User: The target is a DUF5640 domain-containing protein from Planococcaceae, possibly just one domain of it, and the binder is a nanobody.

Target: MKWMRVLPIVLLTFLLAACGDSQLNLEGEWDANGSDGVAGSFDFKNNDLLTMDFGAMKFSYEWEVKGNQLHIVDKKDGEVKRDYFYEIEQHDKENITLYELDEDGKRVEGATIKLSK

Starting design: QVQLVESGGGLVQAGASLRLSCAASGSISTSPFNVFGWYRQAPGKQRELVAAIIARDEKTNYADSVKGRFTISRDRAKNMVYLQMNSLKPEDTAVYYCNFQPLFTEDSTDSWGQGTQVTVSS

Folding the sequences together gives this model.
């Protein structure tokens, strides 16, 4: 409890580092990395279509980016069935980390996706 | 680590139905893109995907050979995954395996059941 005070300083550093560049652009195909290497690919198309390809299994979602958040939406018959929010941390043009956010806007521990080009 | 136990296999005639069950236990990650799947392997063939379901949002994916006949589903409260197999054909004869893939989590080790035999006689 008392000995875990580093997080506020690290969070402030990340906020300062997020300042400055042009608009985030997720468009295109990214390798989606798990702990044992590449688990599949995410293809963020310019028509708001996200395709997740895990080899034999493929799934489609809608996506949009607002600020530093990625919103992934599963629709059926024009209605939102489920949606997900991720905080985007861009390391460089070819490497990002997605942190799943809970209903309070807090990062879910151990629920990250690393994307690379 | 997730442990998987299949049940519900057996010998049936062509045109019959079977329901396979997979009981999952252990620590299941909270990531939205973890996948449960049913795979099958006939003698002398490669193991192939039959059906998959994303654990959290329940989106499904099916092999073309089973679309319209098989349905994958999940009971989250009981931590069960089912494969309803209708209009069975002799070419559906195989060992069926339940699989869990914890994609995009720190524990990314796949889990497999021991399999359950389905035999469809003509």
């Amino acid at each position: 409890m008392k000995w875990m005070r580093v997080l506020p300083i690290v969070l402030l550093t990340f906020l300062l580092a997020a300042c400055g560049d042009s608009q985030l652009n997720l468009e295109g195909e990214w390798d989606a990395n798990g702990s044992d290497g590449v688990a599949g690919s995410f293809d963020f198309k310019n028509n708001d279509l996200l395709t997740m390809d895990f080899g034999a299994m493929k799934f489609s979602y809608e996506w949009e980016v607002k600020g530093n958040q990625l919103h992934i939406v599963d629709k059926k018959d024009g209605e939102v069935k489920r949606d997900y929010f991720y905080e985007i941390e861009q390391h460089d043009k070819e490497n990002i980390t997605l942190y799943e956010l809970d209903e309070d806007g807090k990062r879910v521990e151990g629920a990250t996706i690393k994307l690379s080009k | 680590q997730v442990q998987l136990v299949e049940s519900g296999g057996g010998l049936v005639q062509a045109g019959a139905s079977l329901r396979l069950s997979c009981a999952a236990s252990g620590s299941i990650s909270t990531s939205p893109f973890n996948v449960f799947g049913w795979y099958r392997q006939a003698p002398g063939k490669q193991r192939e995907l039959v059906a998959a379901i994303i654990a959290r949002d329940e989106k499904t994916n099916y092999a073309d050979s089973v679309k319209g006949r098989f349905t994958i589903s999940r009971d989250r409260a009981k931590n069960m995954v089912y494969l309803q197999m209708n209009s069975l054909k002799p070419e559906d004869t195989a060992v069926y395996y339940c699989n869990f893939q914890p994609l995009f989590t720190e524990d990314s080790t796949d889990s497999w059941g021991q399999g359950t035999q389905v035999t469809v006689s003509s």

How does it sit?

Advisor: Numbering each chain sequentially, the binder's Phe33 in CDR1 rests on the target's Met52, Tyr61 and Ile113. CDR2 lies against target strands bearing Phe59, Tyr61 and Tyr84, while CDR3 reaches target Phe42, Phe54 and Ser35. All structures and effects on binding here are computed, with none measured in a laboratory.

User: The first candidate is V35Y/E106D. In the binder, CDR1's Val35 touches target Met57, and CDR3's Glu106 grazes target Ser35. What happens?

Advisor: The modelled interface improves, making this the working design. Tyr35 covers target Phe54 as well as Met57, and Asp106 forms a backbone hydrogen bond to target Ser35. The larger ring may fill more of the hydrophobic patch, though either mutation could be responsible.

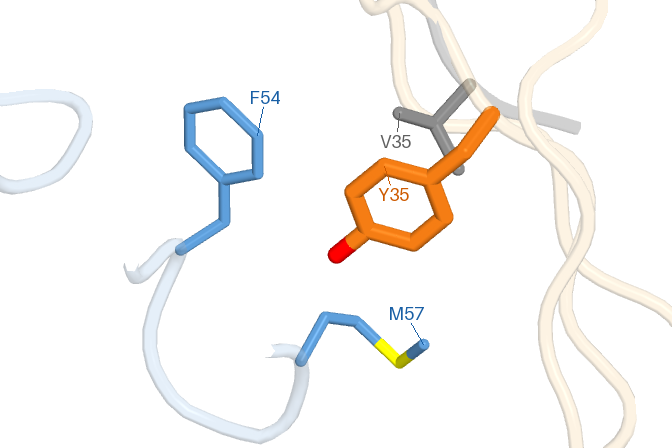
V35Y beside target Phe54 and Met57, with the old side chain gray, the new one orange and target residues blue. Throughout, dashed lines are the polar contacts of just the one model drawn; the text goes by what most predictions agree on, which may be fewer bonds.

User: What about A52R/F104L? CDR2's Ala52 meets target Met57, and Phe104 nestles among target Ala32, Asn33, Phe42, Phe54 and Ile113.

Advisor: The pair is predicted to be very harmful, leaving no reliable binding arrangement. Crowding by arginine and loss of the ring are both plausible causes.

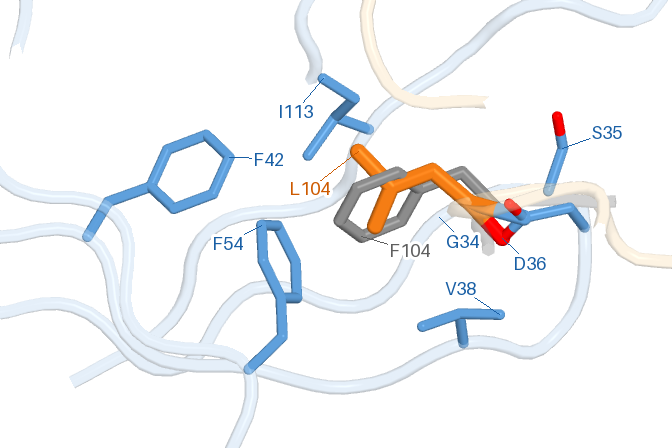
F104L with target residues including Phe42, Phe54 and Ile113.

User: And T105N, where threonine makes a backbone hydrogen bond to target Ser35?

Advisor: It is predicted to be harmless, with no real gain, so Thr105 stays. Asn105 only brushes target Ser35 and Gly110, suggesting that the bond is dispensable.

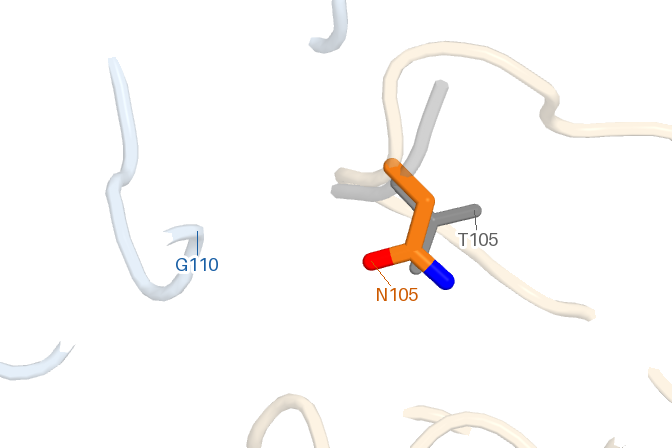
T105N near target Gly110.

User: Phe33 now contacts target Met52, Phe54, Tyr61, Tyr84 and Ile113. How does F33L fare?

Advisor: The modelled interface deteriorates sharply. Leucine reaches target Phe42 and keeps Met52 and Ile113, but loses Phe54 and both tyrosines. It is probably too short to span this aromatic hollow.

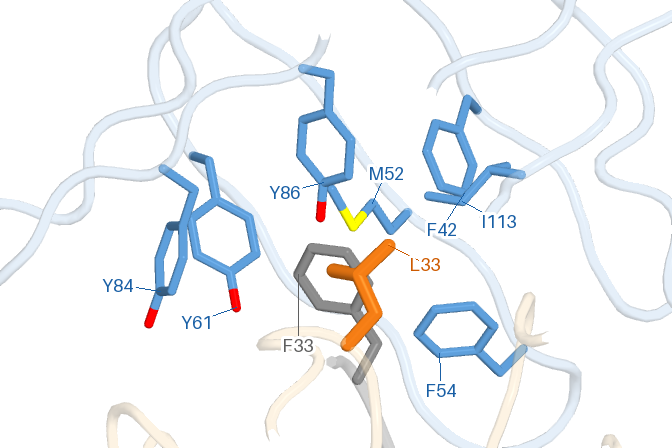
F33L amid target residues including Met52, Phe54, Tyr61 and Tyr84.

User: Does T105I alter things, given that threonine's backbone bond to target Ser35?

Advisor: It is predicted to be harmful. Isoleucine hardly meets Ser35. Asparagine lost the same bond without penalty, so this position may simply prefer a polar side chain.

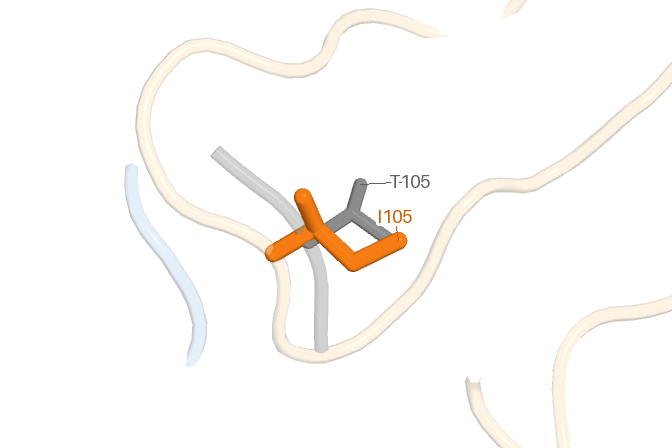
T105I, with no target residue close enough to draw.

User: CDR3's Ser108 hydrogen-bonds to target Ser35. What does S108P do?

Advisor: The modelled interface improves, and Pro108 joins the working design. It gives up the bond and leans on target Asp36. Proline restricts the backbone, which may steady the loop.

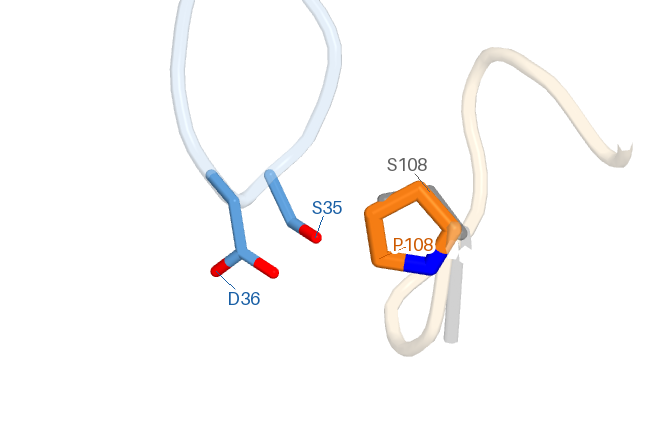
S108P beside target Ser35 and Asp36.

User: Next is K59N in CDR2. The lysine lies along target Phe59, Ser60 and Tyr61, bonds to the Ser60 backbone and forms a salt bridge with Asp74.

Advisor: This is predicted to be helpful and is carried forward. Asn59 keeps the Ser60 bond and trades the salt bridge for a backbone hydrogen bond with Asp74. Binder Tyr35 and Ala52 now reach target Phe59, so the shorter side chain may allow closer seating.

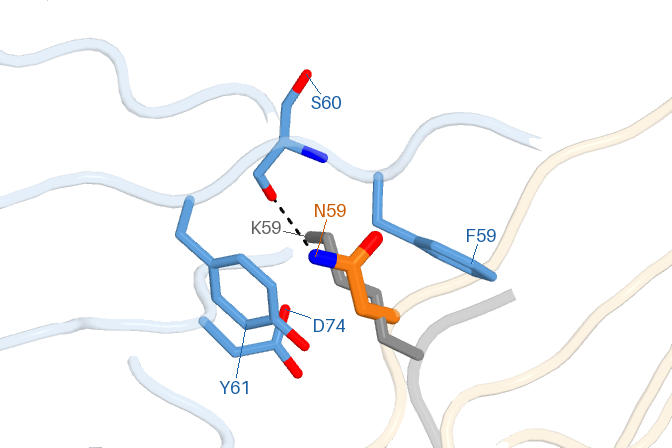
K59N with target Phe59, Ser60, Tyr61 and Asp74.

User: And D106K, at the aspartate with a backbone bond to target Ser35?

Advisor: The modelled interface deteriorates greatly. Lys106 finds no lasting partner. A backbone bond need not depend on the side chain, so the added length or reversed charge may be unsettling CDR3.

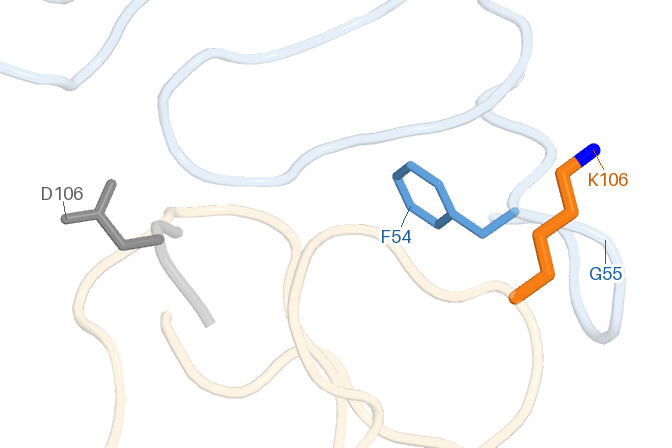
D106K near target Phe54 and Gly55, with the old binder overlaid on the new pose.

User: Consider D57F/E58D in CDR2. Asp57 hydrogen-bonds to target Tyr61 and Tyr84, close to Asp74 and Arg82. Glu58 has backbone bonds to target Asp74 and Lys76 and touches Lys81.

Advisor: Together they are predicted to be very harmful. Phe57 rests on Arg82 and Tyr84 but cannot bond to the tyrosine hydroxyls, and Asp58 merely skims Arg82. Dismantling this polar network is the likely cost, though the blame cannot be divided.

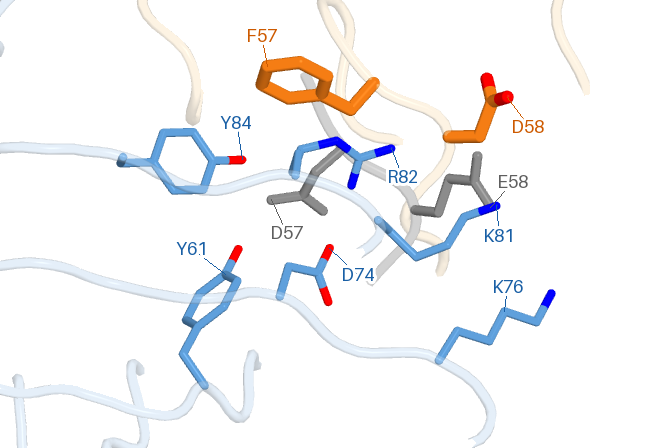
D57F/E58D with target residues including Tyr61, Asp74, Lys76 and Tyr84.

User: What of F104H? The phenylalanine sits against target Ala32, Asn33, Ala39, Phe42, Phe54 and Ile113.

Advisor: The modelled interface deteriorates badly. His104 holds no consistent contact. Its smaller, polar ring seems a poor match for this largely hydrophobic pocket.

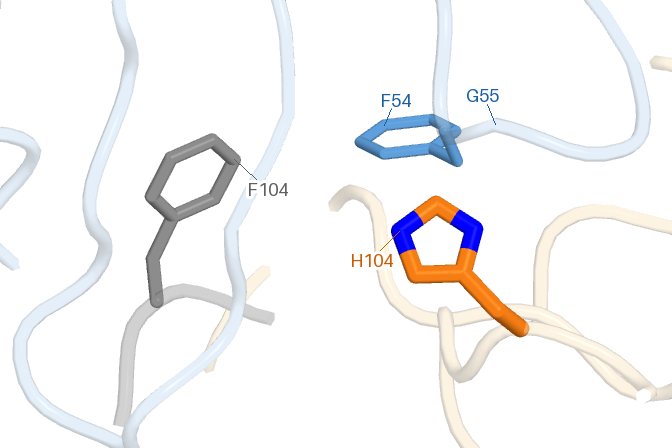
F104H near target Phe54 and Gly55, with the old binder overlaid on the new pose.

User: CDR2's Arg56 forms a salt bridge with target Glu100 but lies near the like-charged Arg82. How about R56Y?

Advisor: The mutation is predicted to be harmful. Tyr56 makes a backbone hydrogen bond to Arg82 and loses the bridge, which apparently outweighs any relief from repulsion.

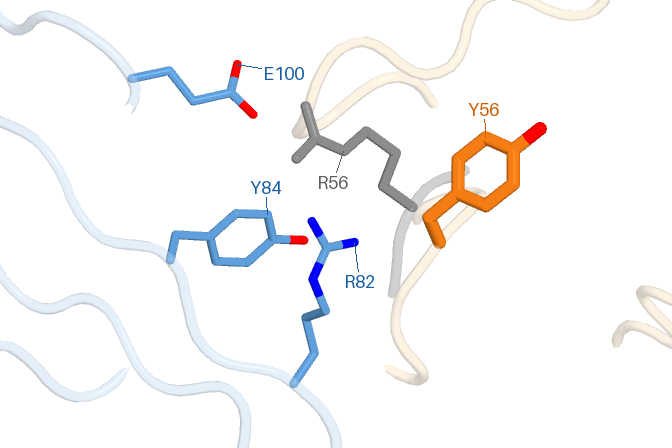
R56Y with target Arg82, Tyr84 and Glu100.

User: Then N61E/L103F? Binder Asn61 touches target Met57 and bonds to the Lys58 backbone, while Leu103 contacts target Phe54.

Advisor: The modelled interface deteriorates markedly. Glu61 lies along target Met57, Lys58 and Phe59 without that bond. Phe103 adds target Ala39, but binder Tyr35 loses Phe54. Either the missing bond or the added bulk could be at fault.

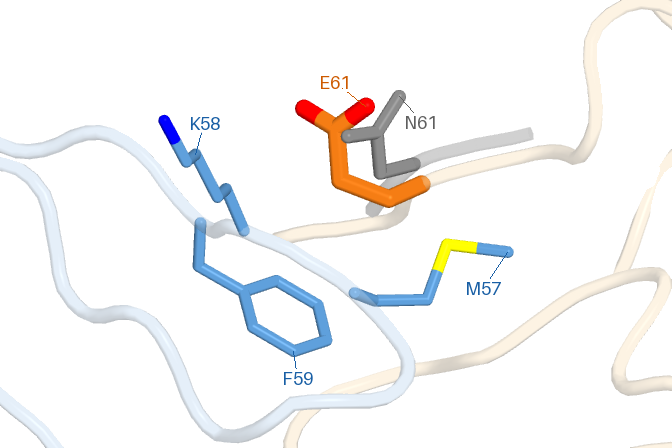
N61E beside target Met57, Lys58 and Phe59.

User: In Y35V/D107S, the tyrosine being replaced contacts target Phe54 and Phe59, and the aspartate grazes target Ser35. The outcome?

Advisor: The pair is predicted to be harmful. Val35 touches target Met57 and Phe59 but misses Phe54, and Ser107 has no stable partner. That again fits a benefit from tyrosine, without isolating it.

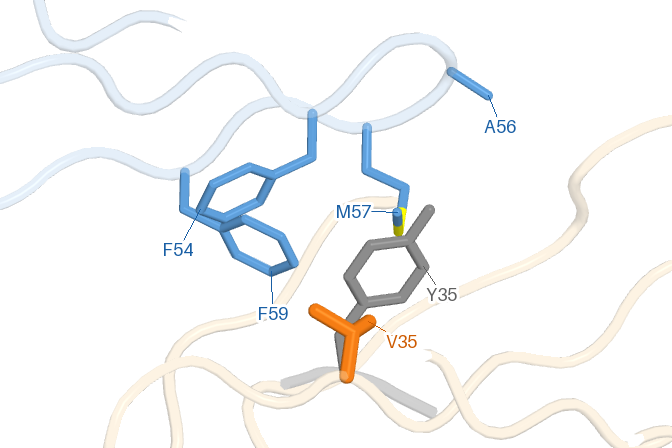
Y35V with target Phe54, Ala56, Met57 and Phe59.

User: And N59V? The asparagine meets target Phe59 and Tyr61 and has hydrogen bonds with Ser60 and Asp74.

Advisor: The modelled interface deteriorates severely. Val59 touches target Phe59 and Arg82, and both bonds vanish. Lysine and asparagine can each donate a hydrogen bond to the Ser60 backbone, so shortness without polarity seems insufficient.

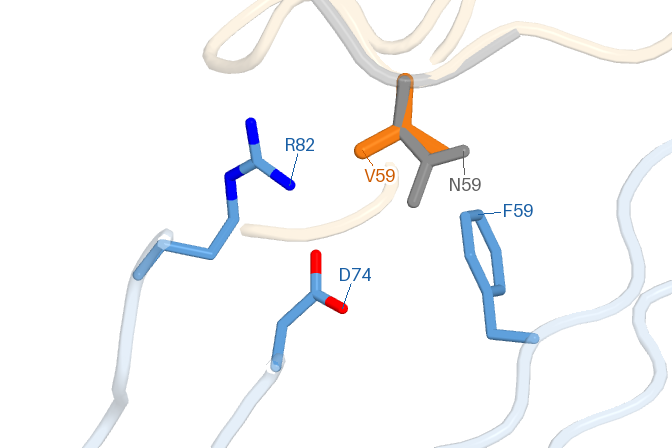
N59V near target Phe59, Asp74 and Arg82, with the old binder overlaid on the new pose.

User: Binder Ala52 now rests on target Met57 and Phe59. What does A52N do?

Advisor: It is predicted to be very harmful. Asn52 keeps only Met57, and binder Tyr35 also loses Phe59. A larger polar group probably fits poorly in this snug hydrophobic spot, consistent with the arginine candidate.

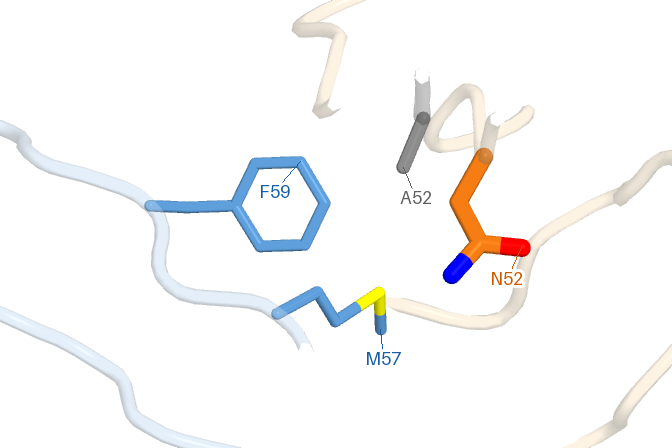
A52N beside target Met57 and Phe59.

User: What about I54V/E58G? Binder Ile54 touches target Phe59, and Glu58 engages target Asp74, Lys76 and Lys81.

Advisor: The modelled interface deteriorates substantially. Val54 retains Phe59, but Gly58 disengages and binder Asn59 loses its bond to Asp74. Glycine may loosen the loop, although valine could contribute too.

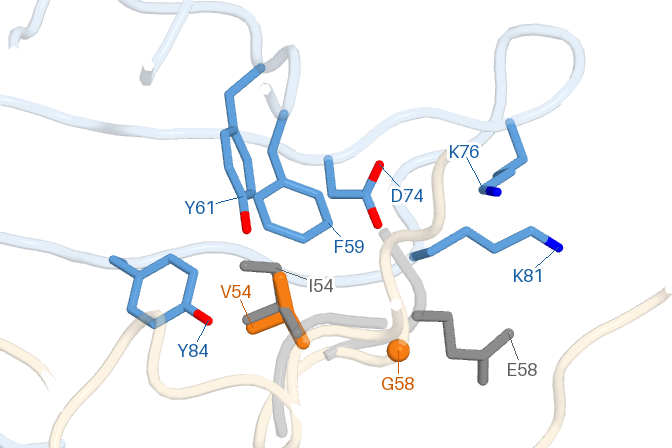
I54V/E58G with target residues including Phe59, Asp74, Lys76 and Lys81.

User: And L103R/F104L, with Leu103 on target Phe54 and Phe104 in the pocket by target Phe42 and Ile113?

Advisor: This candidate is predicted to be strongly harmful. Arg103 bonds to the Phe54 backbone, while Leu104 touches only target Ala39. Vacating the pocket is a likely cause, echoing histidine, but arginine's share is unknown.

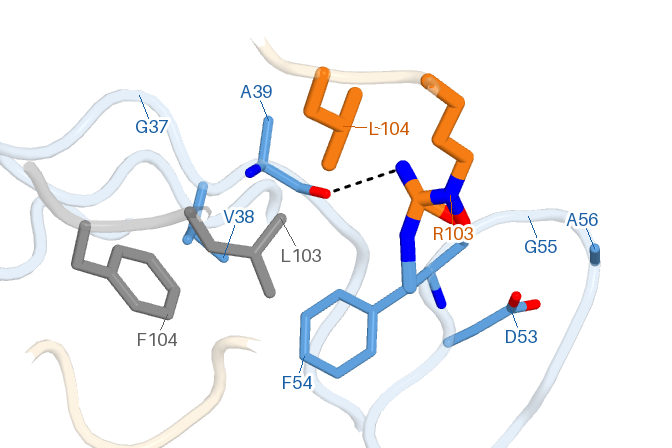
L103R/F104L near target residues including Ala39 and Phe54, with the old binder overlaid on the new pose.

User: How does F33Y/D57T fare? Phe33 fills the hollow around target Met52, Tyr61 and Ile113, and Asp57 bonds to target Tyr61 and Tyr84.

Advisor: The modelled interface deteriorates drastically, with no dependable placement of the binder. Burying a hydroxyl or losing the carboxylate might be responsible, but there are no contacts to judge by.

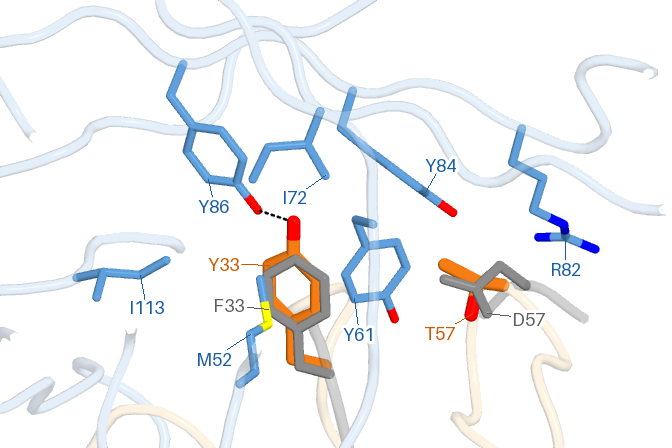
F33Y/D57T with target residues including Met52, Tyr61, Tyr84 and Ile113.

User: And F33M, where the ring touches target Phe42, Met52, Phe54, Tyr61, Tyr84 and Ile113?

Advisor: It is predicted to be harmful. Met33 loses Phe42 and Ile113 but keeps the rest. Its reach to the tyrosines may explain why it costs less than leucine, though neither spans the whole hollow.

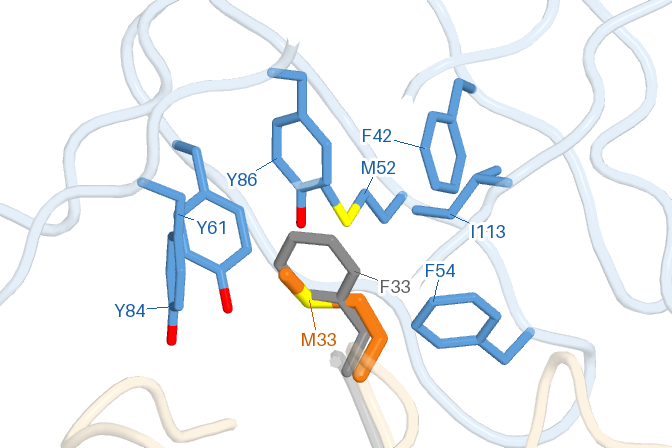
F33M amid target residues including Phe42, Met52, Tyr61 and Ile113.

User: Which design comes out best?

Advisor: The working design, carrying V35Y/K59N/E106D/S108P. Its modelled interface is greatly improved over the start and is predicted with confidence.

Final design: QVQLVESGGGLVQAGASLRLSCAASGSISTSPFNYFGWYRQAPGKQRELVAAIIARDENTNYADSVKGRFTISRDRAKNMVYLQMNSLKPEDTAVYYCNFQPLFTDDPTDSWGQGTQVTVSS

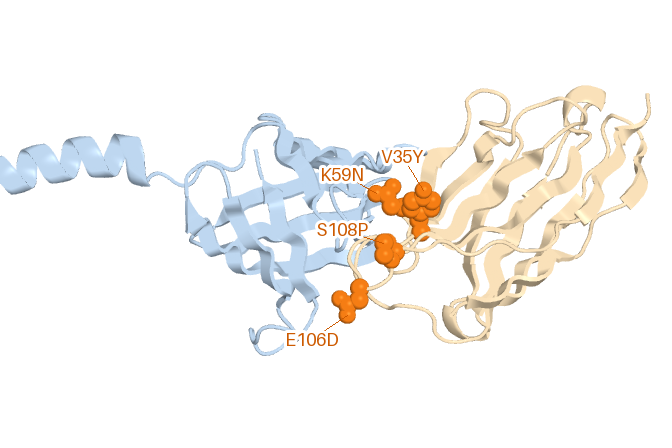
The final complex, with the target pale blue, the binder pale orange and side chains that differ from the start as orange spheres.

User: So what does this target want from a binder?

Advisor: The predictions favor phenylalanine at binder positions 33 and 104, filling the hydrophobic surface around target Phe42, Phe54 and Ile113. Beside them, they favor a small Ala52 against target Met57 and Phe59, and probably an aromatic Tyr35 across target Phe54 and Phe59.

Along CDR2, they favor polar partners: Arg56 for target Glu100, and a compact Asn59 for target Ser60 and Asp74. Asp57, bonded to target Tyr61 and Tyr84, and Glu58, beside target Lys76 and Lys81, also look worth keeping, though they were changed only in pairs. In CDR3, the preference is for a polar residue at 105, aspartate over lysine at 106 and proline at 108.

The changes to avoid, by these predictions, are smaller or more polar replacements for either phenylalanine, polar bulk at 52, and hydrophobic side chains at 59 or 105.